Engineer: The target is the clostridial ribosomal silencing factor RsfS: MESNQNLAEEIGRLIDSKKGDDIVILDLRGISSVADYFVIASGNSDRQVVAIADHVEDELAKHGIYSKYKDGMKTGRWVVIDYHDILVHIFHKEERDYYNLERLWNDAKKIVLTVDSKGSIHYN

The starting minibinder is: PSEEEKEEAYYEGLVPFFRILVRRRPDLSKEEIEKLYKYFVKAMGGISPEYVEKLKEIVEEYLR

Folding the sequences together gives this model.
């Protein structure tokens, strides 16, 4: 059975396949009731941010996994996608640096993802 | 960032996050929402009280 961690990692792979940058998973279990995990990434333009968000949703829908809510698509500056226990955050890189969202949860276990050419996740 | 850029960041960057929280989690305590609001205000440093109150009004509207 897949855990929420496995789903967060798959979301990370989907973001990477659309050239999303600085992909980070925060494990918030026991720290915040907002979610179990955040998946945080950056795009270089508002159009890329929207494209990444669409890709994540389209690919997960093929496996019967649907977001409950999504917001931020009109501007492409900070898109949030709600997958129940996982919140996906896709920032334009200017907003990523400005808000520094992962700093707010310094106590969270941080998993920085690198995906190789075979699709394998490598942790920093 | 300029004062206009800070105001823009409040309305375009923070609103999607708080909309999702308040719509997704009607059972989420107002205390945790306020805690997150305070962290963003503190982390952004020097944001004017006027812009802070405008973001608070937006959050309160979605909590109703």

Where does it sit?

Analyst: Its first two helices cover a target surface running from the loop at Ile31 to Val34, across strands carrying Tyr69, Trp78, Val80 and Asp82, to the stretch from Tyr98 to Trp105. All structures and outcomes here are computed, with no experiment behind them.

Engineer: What does A9F do to affinity?

Analyst: Predicted affinity decreases. Binder Ala9, in helix 1, has a backbone hydrogen bond to target Tyr99. The variant has no reliable pose, so crowding by the ring is only a guess. The starting design remains the template, our best so far.

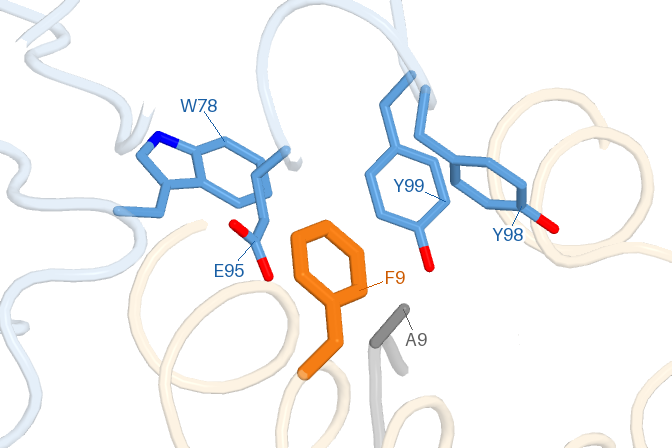
A9F near target Tyr98 and Tyr99, with the old side chain gray, the new one orange and target residues blue. Throughout, dashed lines are the polar contacts of just the one model drawn; only those that persist from model to model count as bonds in the text.

Engineer: Is binding preserved with R25Y and F40L?

Analyst: No, predicted binding is reduced. The binder's loop residue Arg25 hydrogen-bonds to the target backbone at Ser33 and Val34, while its Phe40, in helix 2, rests on target Trp78, Tyr99, Leu101 and Leu104. The variant cannot be placed confidently, and either replacement could be responsible.

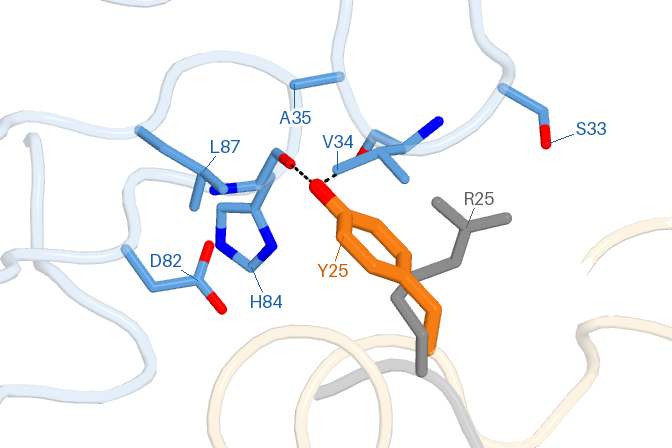
R25Y near target Ser33, Val34 and Asp82.

Engineer: Would a variant with A9V and R24N beat the template?

Analyst: Probably not; it is expected to fall short. Binder Arg24, in helix 1, forms a salt bridge with target Asp82 and hydrogen-bonds to the backbone of Val34 and His84. Asparagine is shorter and uncharged, but the pose is uncertain and valine may also contribute.

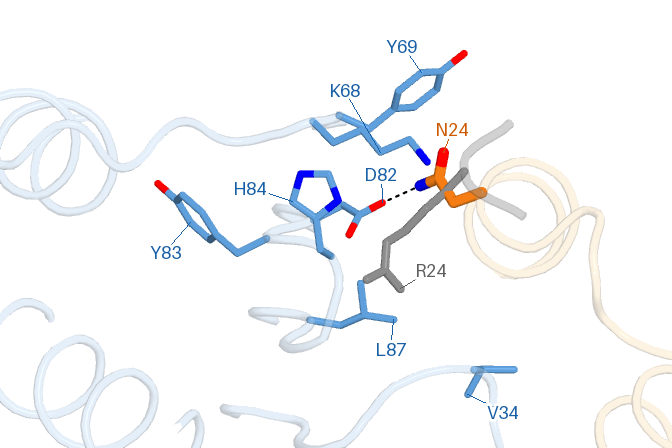
R24N near target Val34, Asp82 and His84.

Engineer: Is L21F with E32D likely to gain or lose affinity?

Analyst: It is predicted to lose affinity. Binder Leu21 and Glu32, on opposite helices, both touch target Val34, and Glu32 hydrogen-bonds to target Ser32 and Ser33. Extra bulk or shorter reach might matter, though no dependable pose emerges.

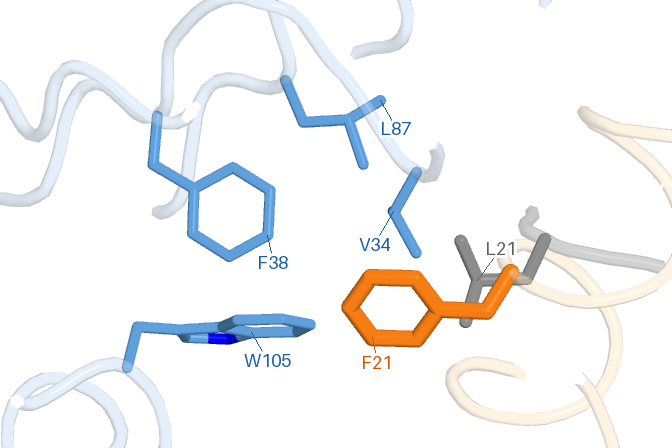
L21F near target Val34, Phe38 and Trp105.

Engineer: How does R24L compare with the template?

Analyst: It outperforms it in the prediction and becomes the template. Leucine trades arginine's polar bonds for packing on target Tyr69 and Leu87. The binder shifts: its Glu7 pairs with target Arg103 and its Tyr10 meets Asn100 and Arg103, while its Leu14 leaves Trp78 and Tyr99. The gain may reflect this whole rearrangement.

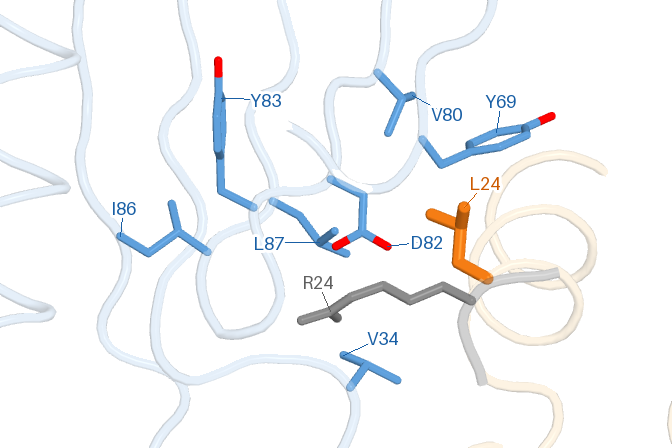
R24L near target Tyr69, Asp82 and Leu87.

Engineer: Does Y10E strengthen or weaken the complex?

Analyst: It greatly weakens the modelled complex, leaving no trustworthy pose. Binder Tyr10, in helix 1, lies against target Asn100 and Arg103 and hydrogen-bonds to the Leu104 backbone. A negative charge apparently cannot substitute for the ring, even beside an arginine.

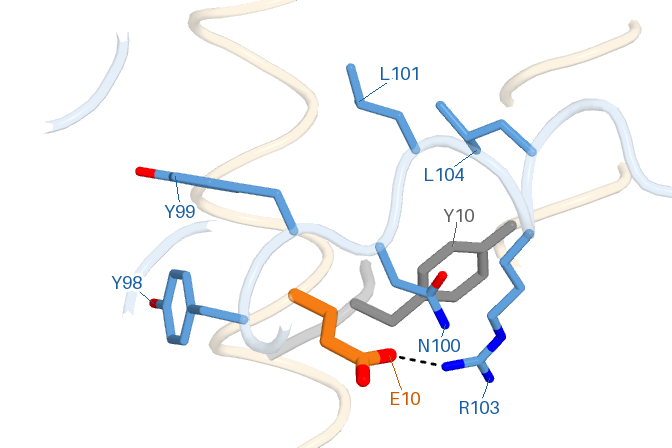
Y10E near target Asn100, Arg103 and Leu104.

Engineer: What is the effect of Y10F?

Analyst: Predicted affinity increases, so it is kept. The hydrogen bond goes, but the ring still touches target Asn100 and Arg103 and now packs against Leu101 and Leu104. Those leucines seem to suit a wholly nonpolar ring.

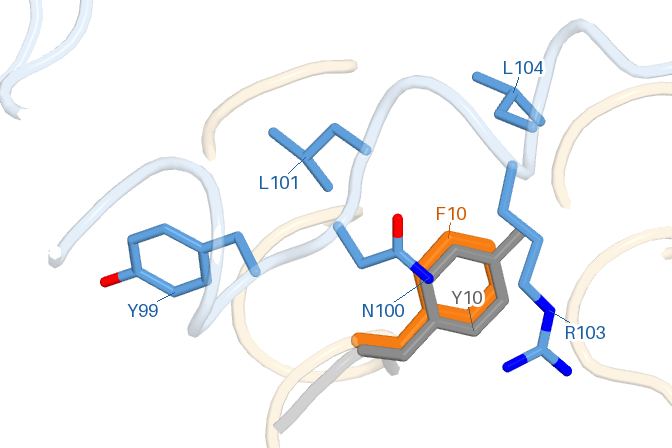
Y10F near target Leu101, Arg103 and Leu104.

Engineer: Is binding preserved with A9G, F17N, L24R and Y39R?

Analyst: Yes, predicted binding is essentially preserved, and the template stays. On the binder, Gly9 only grazes target Tyr98, and Asn17 loses phenylalanine's contacts with target Phe38, Leu104 and Trp105. Arg24 regains target Asp82, and Arg39 pairs with target Asp107. New salt bridges may offset lost packing.

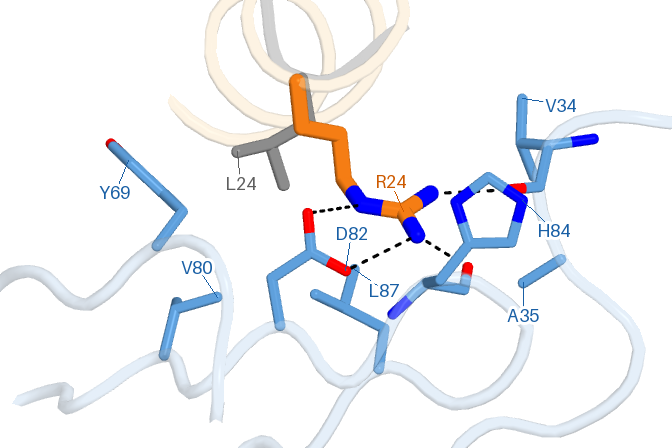
L24R near target Val34, Asp82 and Leu87.

Engineer: Would A9G, L14A, P16L and F17L together beat the template?

Analyst: Most likely, by the prediction, and all four carry forward. Along binder helix 1, Leu16 reaches target Trp78 and Tyr99, where proline had no stable contact. Gly9 and Ala14 hardly touch the target, while Leu17 keeps Trp78, Leu101 and Trp105. Removing proline may also help the helix, but no replacement is isolated.

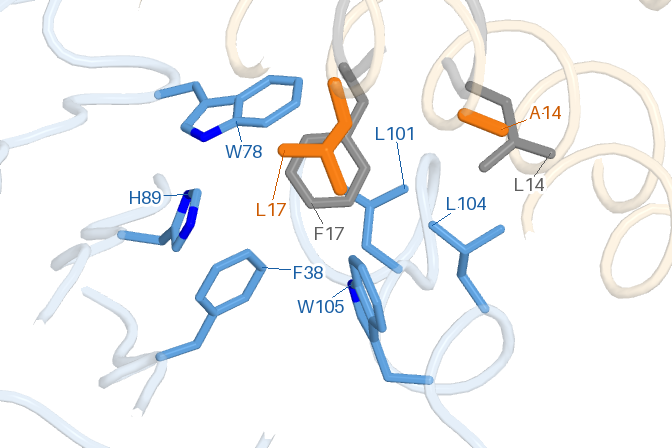
F17L and L14A near target Trp78, Leu101 and Leu104.

Engineer: Do E5S, E12G and A14Q gain or lose affinity?

Analyst: They are expected to lose a great deal. Binder Gly12 gives up glutamate's hydrogen bond to target Tyr98 and its packing on Tyr99, and glycine may loosen helix 1. Binder Gln14 adds contact with target Leu104, and position 5 remains peripheral. Losing Glu12 is a plausible but unproven cause.

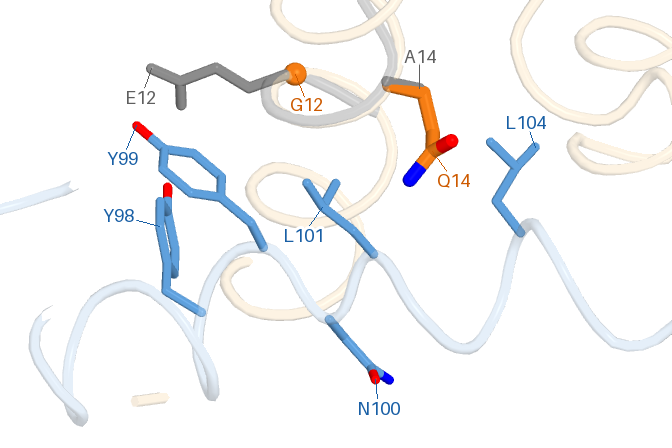
A14Q and E12G near target Tyr98, Tyr99 and Leu104.

Engineer: How does L28F compare with the template?

Analyst: It matches it closely in predicted affinity and is not adopted. In the binder's loop, leucine skims target Ser33, whereas phenylalanine packs on Ser33 and Val34. Binder Arg25 loses its packing on Val34, perhaps cancelling the gain.

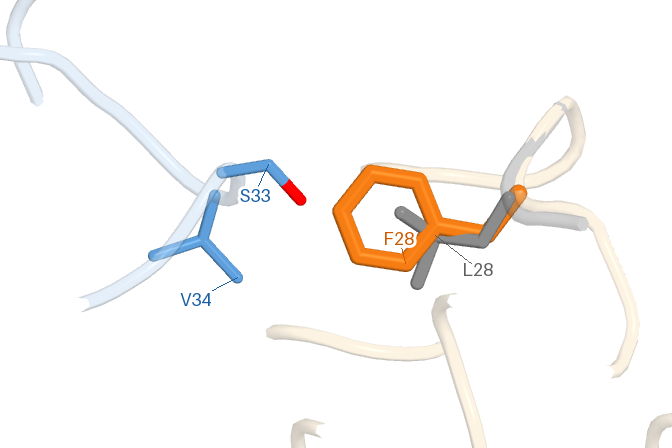
L28F near target Ser33 and Val34.

Engineer: Do Y39I and P49V strengthen or weaken the complex?

Analyst: They strengthen it in the model, and both join the template. Binder Ile39, in helix 2, keeps tyrosine's packing on target Ile31 and Trp105 without its hydrogen bond to the Leu104 backbone. Binder Lys35 gains one to the target's Ile31 backbone. Position 49, in helix 3, has no lasting contact, though an indirect effect is possible.

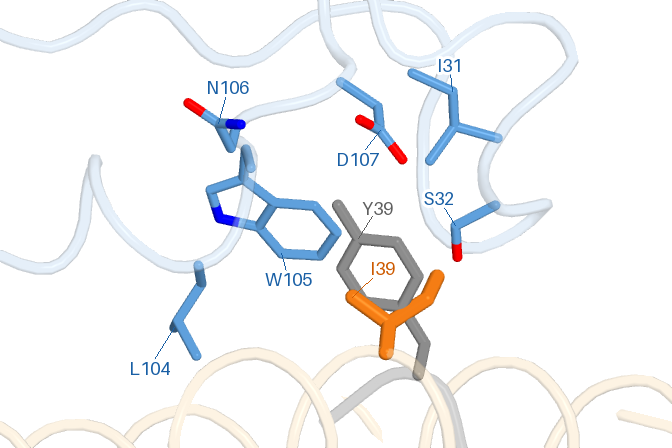
Y39I near target Ile31, Leu104 and Trp105.

Engineer: What is the effect of I20V, I39E and F40E?

Analyst: Predicted affinity decreases sharply. Binder Val20 keeps target Val80 but loses Trp78. Binder Glu39 leaves target Ile31 and Trp105 for Ser32 and Ser33, and Glu40 scarcely reaches Leu104. Charges probably suit this hydrophobic patch poorly.

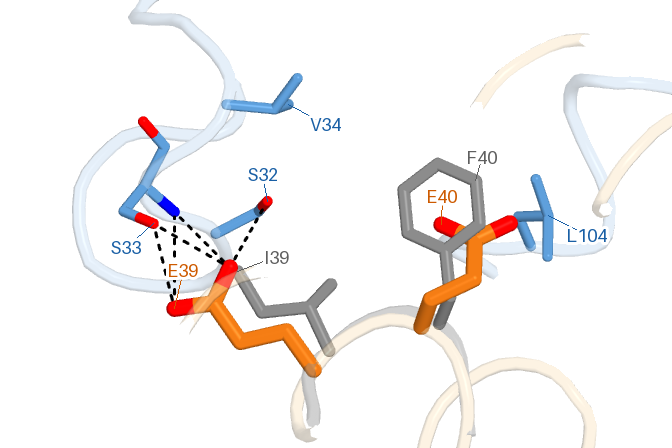
I39E and F40E near target Ser32, Ser33 and Leu104, with the old binder laid onto the new pose.

Engineer: Is binding preserved with E8R, Y11A and G46P?

Analyst: It is preserved and improved in the prediction, so these carry forward. Binder Glu8 only brushed target Tyr98, and none of the new residues holds a steady contact. Elsewhere, binder Phe10 regains target Leu101, and the backbone of binder Ala43 hydrogen-bonds to target Arg103. Direct contacts at the replaced positions do not explain the gain.

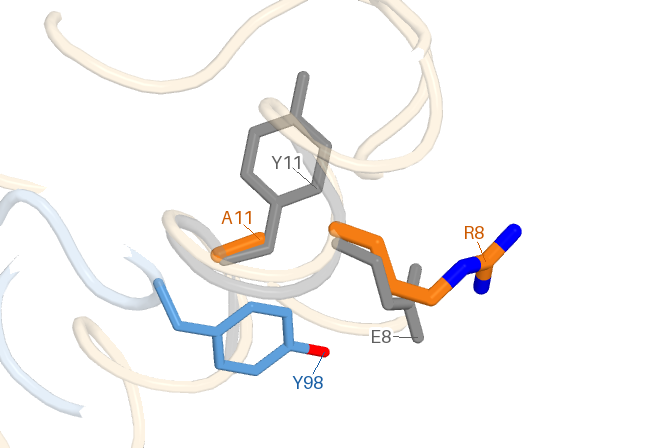
E8R and Y11A near target Tyr98.

Engineer: Would F10V with L16Y beat the template?

Analyst: Probably not; it is expected to fall short. Binder Val10 retains only target Arg103. Binder Tyr16 keeps target Trp78 and hydrogen-bonds to Asp71 but loses Tyr99, while binder Ile20 comes off Trp78 and Val80. The new bond seems poor compensation for that packing.

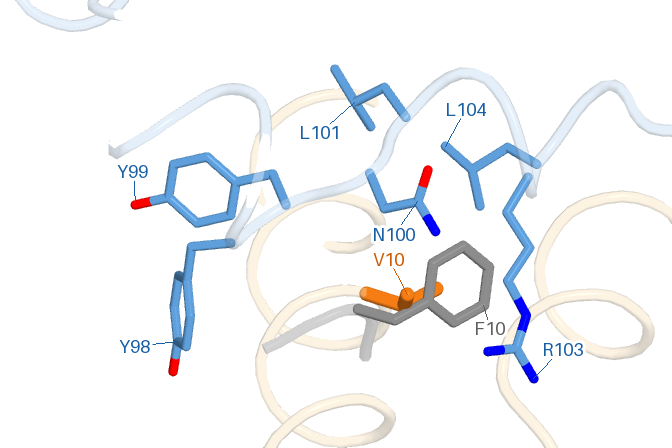
F10V near target Asn100, Leu101, Arg103 and Leu104.

Engineer: Is L28F with F40Y likely to gain or lose affinity?

Analyst: It is predicted to lose heavily. Binder Phe28 again touches target Ser33 and Val34, and Tyr40 still packs on target Leu104 and Trp105, but binder Lys35 and Leu36 lose their hold on target Ile31 and Val34. L28F alone was neutral on an earlier template, so the added hydroxyl is the likelier cause.

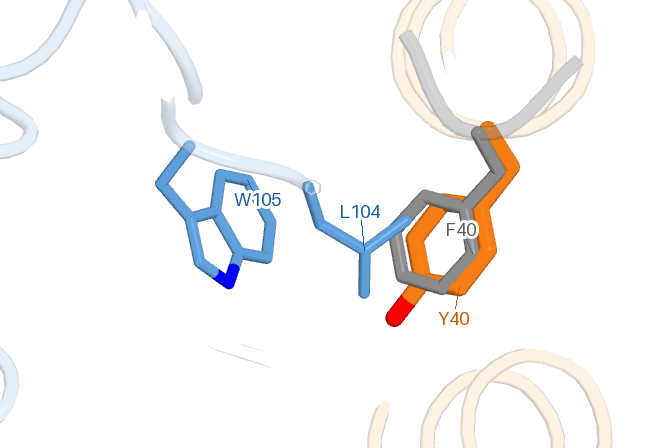
F40Y near target Leu104 and Trp105.

Engineer: How does L16D compare with the template?

Analyst: It falls far short in predicted affinity. Aspartate still touches target Trp78 but loses Tyr99, while binder Phe10 and Ile20 lose target Leu101 and Val80. A short, charged side chain seems ill suited to these aromatic rings.

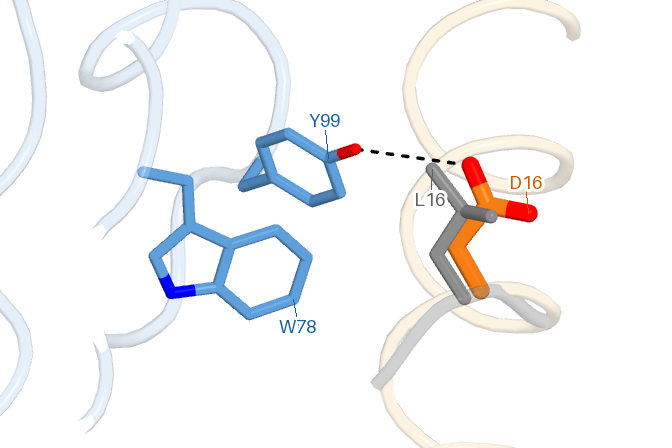
L16D near target Trp78 and Tyr99.

Engineer: Which design is best overall?

Analyst: The template completed by E8R, Y11A and G46P, which has a confident modelled interface and is predicted to bind far better than the start: PSEEEKERGFAEGAVLLFRILVRLRPDLSKEEIEKLYKIFVKAMGPISVEYVEKLKEIVEEYLR

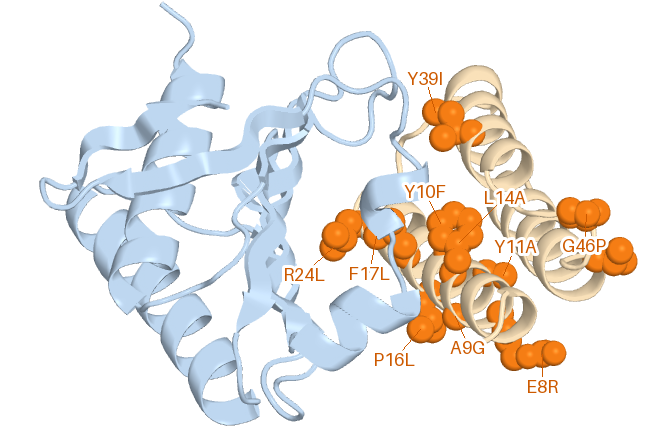
The final complex, with the target pale blue, the binder pale orange and side chains that differ from the start as orange spheres.

Engineer: What does this target want from a binder?

Analyst: The predictions favor a nonpolar core. On binder helix 1, that means phenylalanine at 10 against target Leu101 and Leu104, aliphatic side chains at 16, 17 and 20 around Trp78, and leucines at 21 and 24 against Val34 and Tyr69. On helix 2, Ile39 and Phe40 cover target Ile31, Leu104 and Trp105. Polar contacts line the rim, with binder Glu7, Glu12, Arg25 and Glu32 meeting target Arg103, Tyr98, Asp82 and Ser33, respectively.

The predictions argue against acidic residues at binder positions 10 and 16, and against bulk at 9, at least in the starting pose. Acids at 39 and 40, a hydroxyl at 40 and glycine at 12 also look unfavorable, though these appear only alongside other replacements.